The target is 2,4-dihydroxyhept-2-ene-1,7-dioic acid aldolase from Alphaproteobacteria, or possibly one domain of it: MTLTANVPTTQGGRYLQQLCKHWGHKFETAFDAEQGVVALPIGAIRLAAGADVLAVTIEPNEDADVERFKQVVAEHLDRFAFREAPLQLDWG

The starting design is an 87-residue minibinder: SKKMKEKAEKARKILKKIDKVMLQYIADEEVEKDENYKKLYKEFKDIFEEFEGEEKEEFIEFMLDMLEEKGDDGALSAFSFVIKKLQ

Here is the predicted structure of the unmutated complex.
Amino acid sequence: MTLTANVPTTQGGRYLQQLCKHWGHKFETAFDAEQGVVALPIGAIRLAAGADVLAVTIEPNEDADVERFKQVVAEHLDRFAFREAPLQLDWG
Amino acid sequence: SKKMKEKAEKARKILKKIDKVMLQYIADEEVEKDENYKKLYKEFKDIFEEFEGEEKEEFIEFMLDMLEEKGDDGALSAFSFVIKKLQ
């Protein structure tokens, strides 16, 4: 199962790099200026940064708490997006 | 000011330690229960509360500008986490 939130922001590339560097200390990550992947114990995260949007996709593991996963993502993005938090993450 | 710079740098050192604690956990609620976090949070709060009124807002903006200029993403993350709890 995959869920995507399209976050309106002009700073998506920056948040993508900050988040991937943060989790890269402990988890498998790969990223460049426009795309990133992070493998958490609860599932995979993919990020894609455009000029006006940050697309965040989660792929929870079969037994993962999906609502908790959404919350973890929002919490971490809001940390880096201090000046425009809270970010609007409408999952679909 | 000279006082602002000195306090901001002291606060940044505390935030870097908070970041190390935060990296041990995935969820905010786990961080808040950590005893080392609680001690470091108090140290940061003591610095923050030395400022009053508009000075607190100036300190927040100075910290953000400094952390962004230095590219200290770990300290920025910790700063965001602790300031949310002080407000």
């Amino acid at each position: 199962m995959t869920l995507t939130a399209n976050v309106p922001t002009t700073q998506g590339g920056r948040y993508l790099q900050q988040l991937c560097k943060h989790w890269g200390h402990k988890f498998e990550t790969a990223f460049d200026a426009e795309q990133g992947v992070v493998a958490l114990p609860i599932g995979a995260i993919r990020l894609a940064a455009g000029a006006d949007v940050l697309a965040v996709t989660i792929e929870p593991n079969e037994d993962a708490d999906v609502e908790r996963f959404k919350q973890v993502v929002a919490e971490h993005l809001d940390r880096f997006a201090f000046r425009e938090a809270p970010l609007q993450l409408d999952w679909g | 000011s000279k006082k602002m710079k000195e306090k901001a740098e002291k606060a940044r050192k505390i935030l870097k330690k908070i970041d190390k604690v935060m990296l041990q956990y995935i969820a905010d609620e786990e961080v808040e229960k950590d005893e080392n976090y609680k001690k470091l949070y108090k140290e940061f709060k003591d610095i923050f509360e030395e400022f009053e009124g508009e000075e607190k807002e100036e300190f927040i903006e100075f910290m953000l500008d400094m952390l962004e200029e230095k590219g200290d993403d770990g300290a920025l993350s910790a700063f965001s986490f602790v300031i949310k709890k002080l407000q």

The site on the target spans helices and loops. It offers positive charge at Arg14, Arg68, Arg79 and Arg83, and polar groups at Gln18, His22 and Glu75. Nonpolar surface lies around Phe27, Ile42 and Val72, and again at Phe80 and Phe82. Every structure and outcome here is computed, and nothing comes from a binding measurement. Each trial makes one or two swaps in the baseline, meaning the best design so far.

What happens with isoleucine in place of the binder's loop residue Ala27, and leucine in place of Asp28 in helix 2? Predicted affinity falls, so the starting design remains the baseline. Asp28 forms a salt bridge with the target's Arg79, though it also sits near the like charge of Glu75. Leucine rests against both of these and His76, while position 27 only grazes the target either way. Losing the charge pair may be the cost, but the two swaps cannot be judged separately.

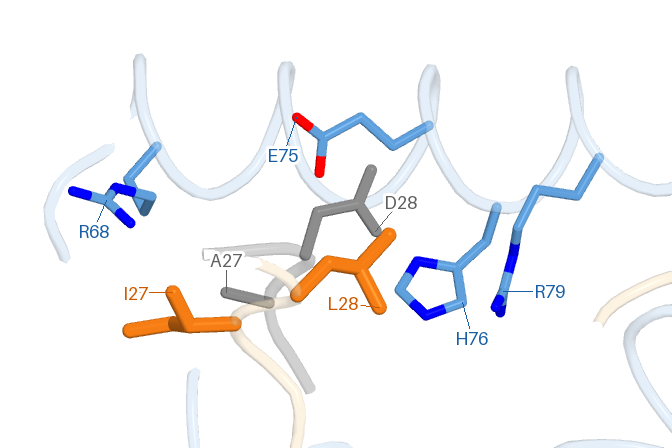
Isoleucine in place of Ala27 and leucine in place of Asp28, with old side chains gray, new ones orange, and the target's Arg68, Glu75, His76 and Arg79 blue. Each close-up shows one of several predicted models, with close polar atoms joined by dashes; the discussion ignores those that don't recur across predictions.

How does helix 5 take phenylalanine in place of Leu76 and tyrosine in place of Phe81? The pair lowers predicted affinity and is dropped. The new ring at 76 settles against the target's Phe80 and Phe82, where leucine makes little contact, and position 81 stays marginal. Meanwhile the binder's Met22 loses its contact with the target's Arg79. Added aromatic contact does not guarantee a better interface overall.

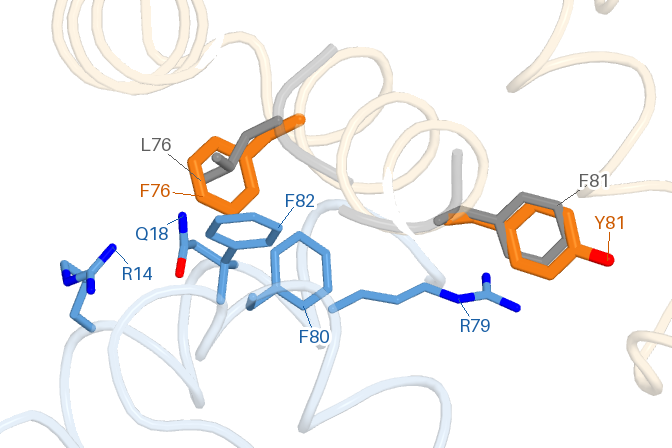
Phenylalanine in place of Leu76 and tyrosine in place of Phe81, near the target's Arg79, Phe80 and Phe82.

What about glutamine in place of Glu61 and glutamate in place of Leu64, both in helix 4? Predicted affinity falls, and the baseline stands. Position 61 gives up its salt bridge to the target's Arg83, and position 64 keeps contact only with the target's Phe82. That ring gains the binder's Leu76 but loses Ile60, Ser80 and Ile83. The broken charge pair and a carboxylate beside a nonpolar ring could each contribute.

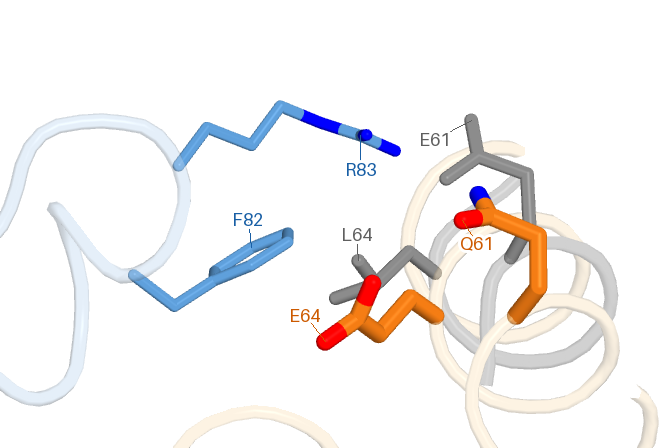
Glutamine in place of Glu61 and glutamate in place of Leu64, beside the target's Phe82 and Arg83.

What follows from phenylalanine in place of Leu64, together with alanine in place of Ser80 in helix 5? Predicted affinity holds about level, and neither swap is kept. The new phenylalanine touches the target's Phe82 but not Arg83. Alanine still meets the target's Arg79, without serine's hydrogen bond to that backbone or its contact with Phe82. The binder's Glu61 also loses its salt bridge, so the contacts do not readily explain the even result.

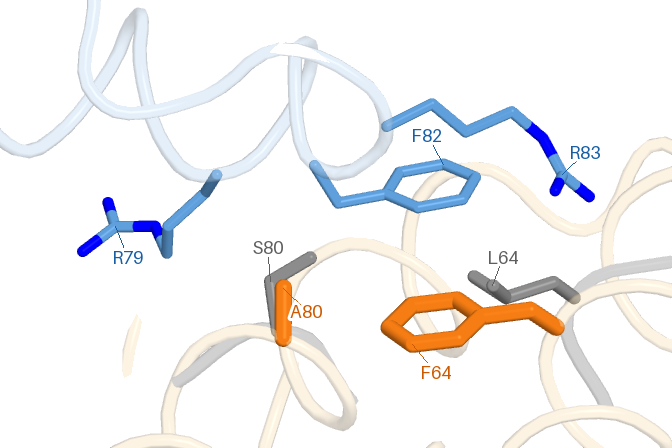
Phenylalanine in place of Leu64 and alanine in place of Ser80, with the target's Arg79, Phe82 and Arg83.

Does leucine in place of Ile26, in the loop after helix 1, make a difference? Predicted affinity rises, and this becomes the baseline. Isoleucine lies against the target's Phe27, Pro41 and Val72, whereas leucine reaches Trp23, Leu40 and Ile42 while keeping Val72. The two side chains have the same size and similar greasiness, so branching farther from the backbone probably fits this nonpolar patch better.

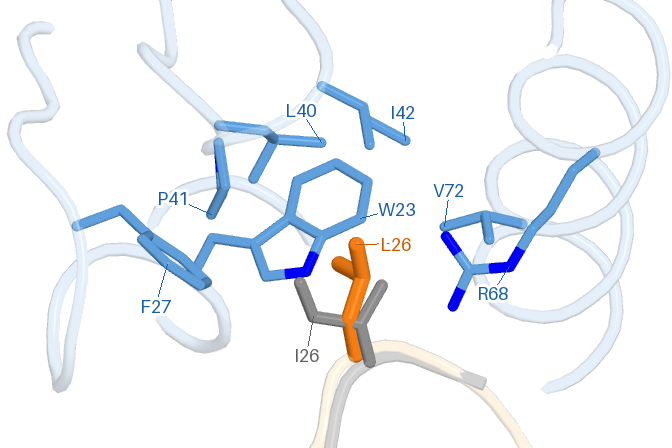
Leucine in place of Ile26, among the target's Trp23, Phe27, Leu40, Pro41, Ile42 and Val72.

How does arginine in place of Glu68 in helix 4 fare? Predicted affinity falls sharply, so glutamate stays. Its salt bridge with the target's Arg83 gives way to a positive charge near both Arg14 and Arg83. The binder's Leu64 and Asp65 also lose their hold on Arg83. Repulsion seems to unsettle the neighbouring contacts too.

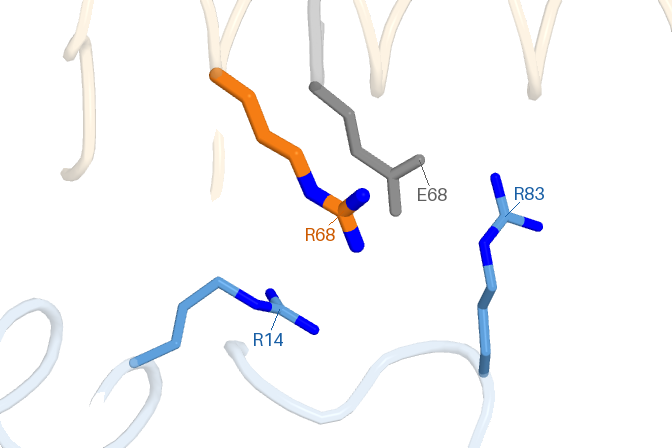
Arginine in place of Glu68, near the target's Arg14 and Arg83.

What does threonine in place of Asp28 do? It leaves predicted affinity about the same and is not carried forward. Threonine hydrogen-bonds to the target's Glu75 and Arg79, and the binder's Phe81 gains contact with that arginine. These gains, with relief from the like charge of Glu75, may offset the lost salt bridge.

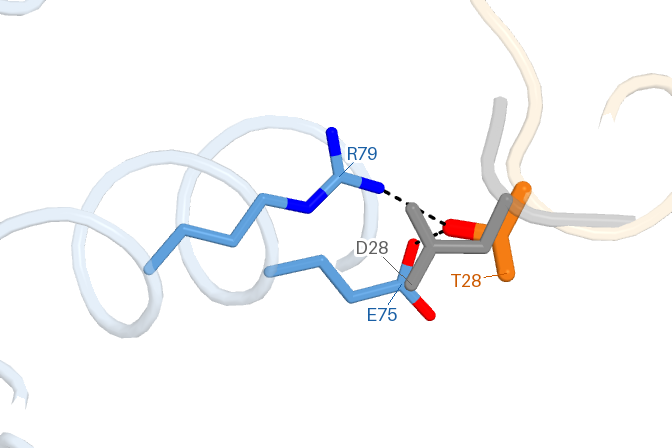
Threonine in place of Asp28, beside the target's Glu75 and Arg79.

And asparagine in place of Ile60, in helix 4? Here predicted affinity falls, and isoleucine is retained. It leans on the target's Phe82, while asparagine finds no lasting partner. The binder's Ser80 and Ile83 also leave that ring, although Leu76 moves in. A polar amide is probably a poor substitute in this largely nonpolar cluster.

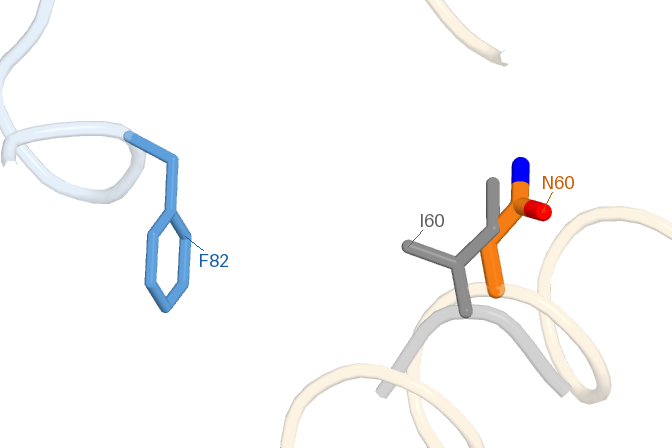
Asparagine in place of Ile60, with the target's Phe82.

What comes of glycine in place of Ser80? Predicted affinity falls, leaving the baseline unchanged. Serine hydrogen-bonds to the backbone of the target's Arg79 and touches Phe82, but glycine scarcely reaches Arg79. New polar contacts appear elsewhere, while the binder's Asp73 lets go of the target's Gln18. Since alanine is tolerated in the earlier paired trial, lost packing or glycine's weak helix preference may matter more than the missing hydroxyl.

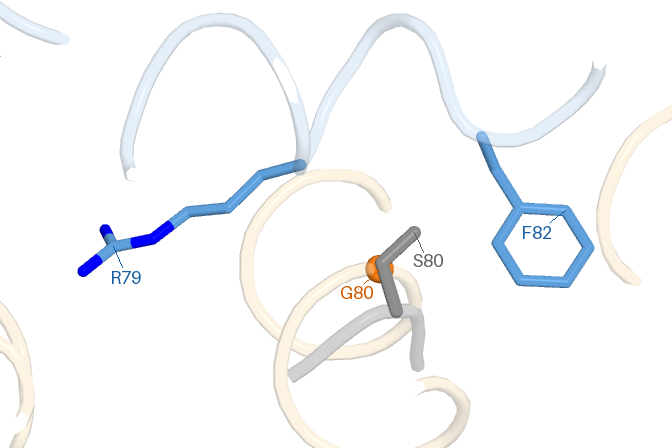
Glycine in place of Ser80, near the target's Arg79 and Phe82.

How does the design respond to glutamate in place of Ser77 in helix 5? Predicted affinity hardly moves, and serine stays. Serine touches the target's Phe80. Glutamate keeps that contact and adds a hydrogen bond to His22 and a salt bridge to Arg79. The cost of drawing a charged group out of water may cancel what these bonds supply.

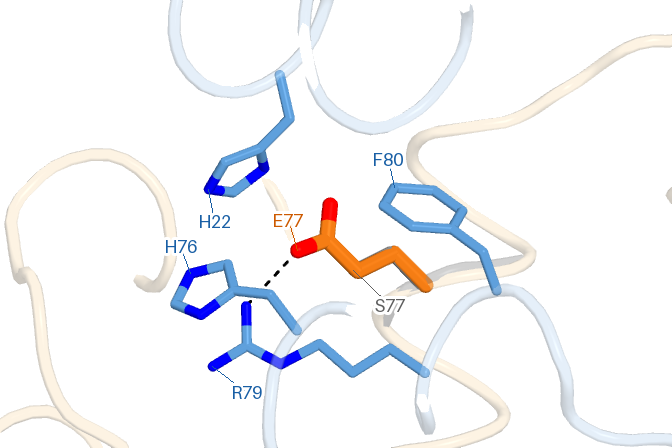
Glutamate in place of Ser77, among the target's His22, His76, Arg79 and Phe80.

What about leucine in place of both Asp73 and Phe81, in helix 5? Predicted affinity rises, and both swaps enter the baseline. Asp73 hydrogen-bonds to the target's Gln18, whereas Leu73 nestles against Gln18, Lys21 and Phe80. Position 81 goes from a glancing contact to no steady one. In the binder's helix 1, Asp19 gains a hydrogen bond to the target's His22, and Leu23 a backbone hydrogen bond to its Lys26. Broader nonpolar contact at 73 is a plausible cause, though neither swap is tested alone.

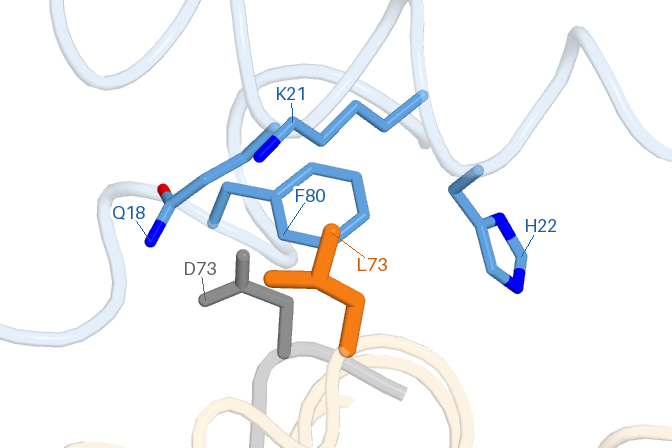
Leucine in place of Asp73, with the target's Gln18, Lys21, His22 and Phe80.

On this baseline, what does threonine in place of Asp28 do? This time predicted affinity falls, so aspartate remains. Threonine again hydrogen-bonds to the target's Glu75 and Arg79, but the aspartate it replaces now has a backbone hydrogen bond to Glu75 as well as its salt bridge. The binder's Asp19, Ser77 and Ser80 also lose contacts. A swap that is neutral in one setting can be costly in another.

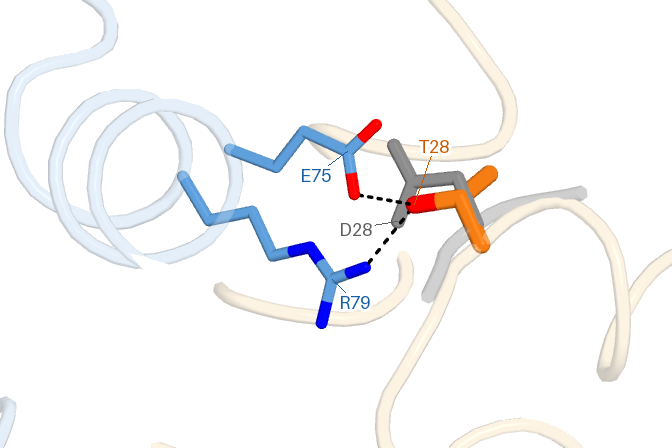
Threonine in place of Asp28, with the target's Glu75 and Arg79.

What happens with asparagine in place of the loop's Leu26? Predicted affinity falls steeply, and the swap is discarded. In the baseline, leucine sits against the target's Phe27, Ile42 and Val72. With asparagine, the binder cannot be placed reliably on the target, so there are no new contacts to interpret. This suggests that position 26 serves as a hydrophobic anchor.

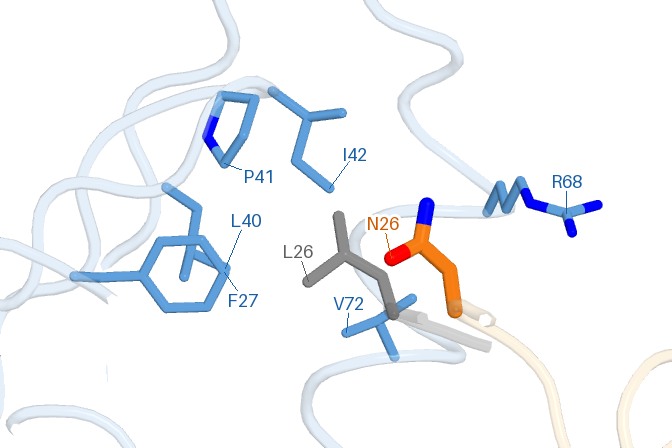
Asparagine in place of Leu26, shown with the target's Phe27, Ile42 and Val72.

How does helix 1 take valine in place of Leu23? There is a large fall in predicted affinity, and leucine stays. Valine touches the target's His22 and His25, and the backbone hydrogen bond to its Lys26 passes from binder position 23 to Gln24. The binder's Asp19 loses His22, and its Leu73 loses the target's Lys21. Valine branches close to the backbone and suits helices less well, so it may shift how this helix end sits.

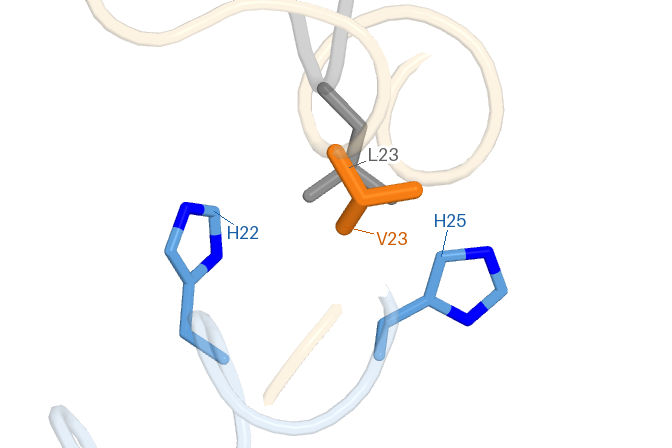
Valine in place of Leu23, beside the target's His22 and His25.

What follows from phenylalanine in place of Tyr37 in helix 3? Predicted affinity rises, making this the baseline. Neither side chain is in sustained contact with the target, and the binder's Ser77 and Ser80 each lose an interaction, so the contacts do not explain the gain. Removing the hydroxyl might improve the binder's own packing.

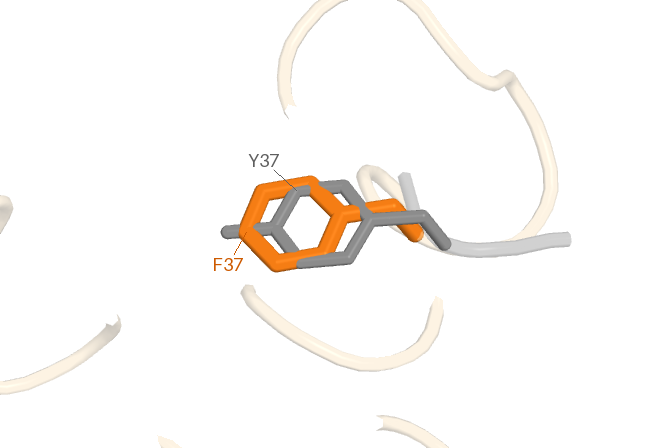
Phenylalanine in place of Tyr37, with no target residue near enough to draw.

And tyrosine in place of Ala27, in the loop? Predicted affinity falls, so alanine is kept. Tyrosine presses on the target's Arg68 and Val72, which alanine only brushes. The binder's Asp28 loses its backbone hydrogen bond to the target's Glu75, and the salt bridge to Arg68 moves from the binder's Glu30 to Glu29. The bulky ring may displace the adjoining helix.

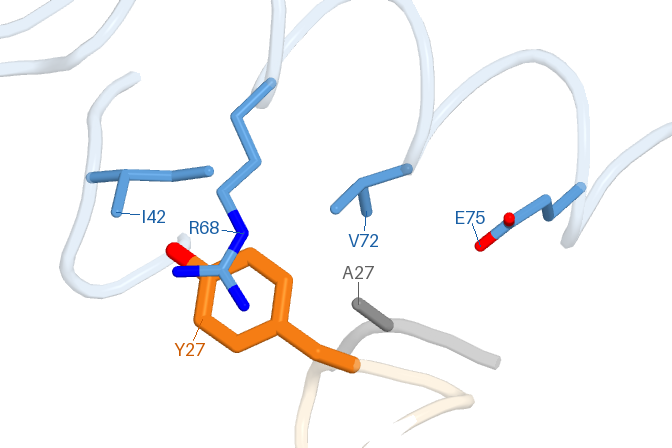
Tyrosine in place of Ala27, near the target's Ile42, Arg68, Val72 and Glu75.

The best design overall carries leucine in place of Ile26, Asp73 and Phe81, and phenylalanine in place of Tyr37. Its predicted affinity is far above that of the start, and its interface is modelled with confidence. Its sequence is: SKKMKEKAEKARKILKKIDKVMLQYLADEEVEKDENFKKLYKEFKDIFEEFEGEEKEEFIEFMLDMLEEKGDLGALSAFSLVIKKLQ

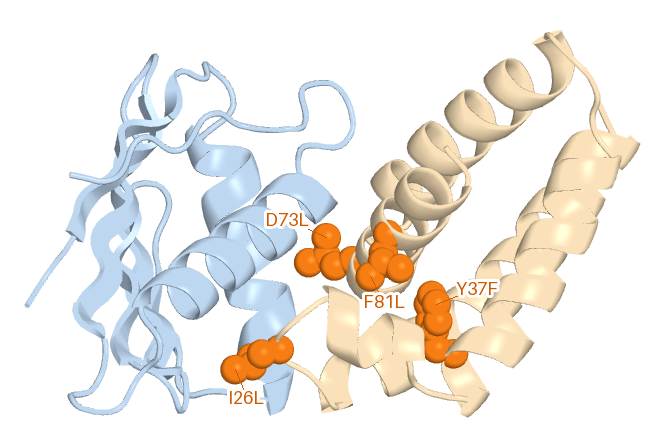
The whole final complex, with the target pale blue, the binder pale orange, and side chains that differ from the start as orange spheres.

For this target, the predictions favor nonpolar anchors supported by acidic side chains. Leucine at binder position 26 fits the target's Phe27, Ile42 and Val72. The binder's Ile60, Leu64, Phe79 and Ile83 surround the target's Phe82. Leucine at 73, favored together with leucine at 81, covers the target's Gln18, Lys21, His22 and Phe80.

Acidic binder residues meet the target's arginines: Asp28 pairs with Arg79, Glu30 with Arg68, and Glu61 and Asp65 with Arg83. On the binder, the predictions also favor keeping leucine at 23, alanine at 27 and a small side chain such as serine at 80, with phenylalanine at 37 away from the interface.

They argue most strongly against polar asparagine at binder position 26, valine at 23 and positive charge at 68, and also against asparagine at 60, glycine at 80 and bulk at 27. An extra contact is worth having only if the interface as a whole benefits.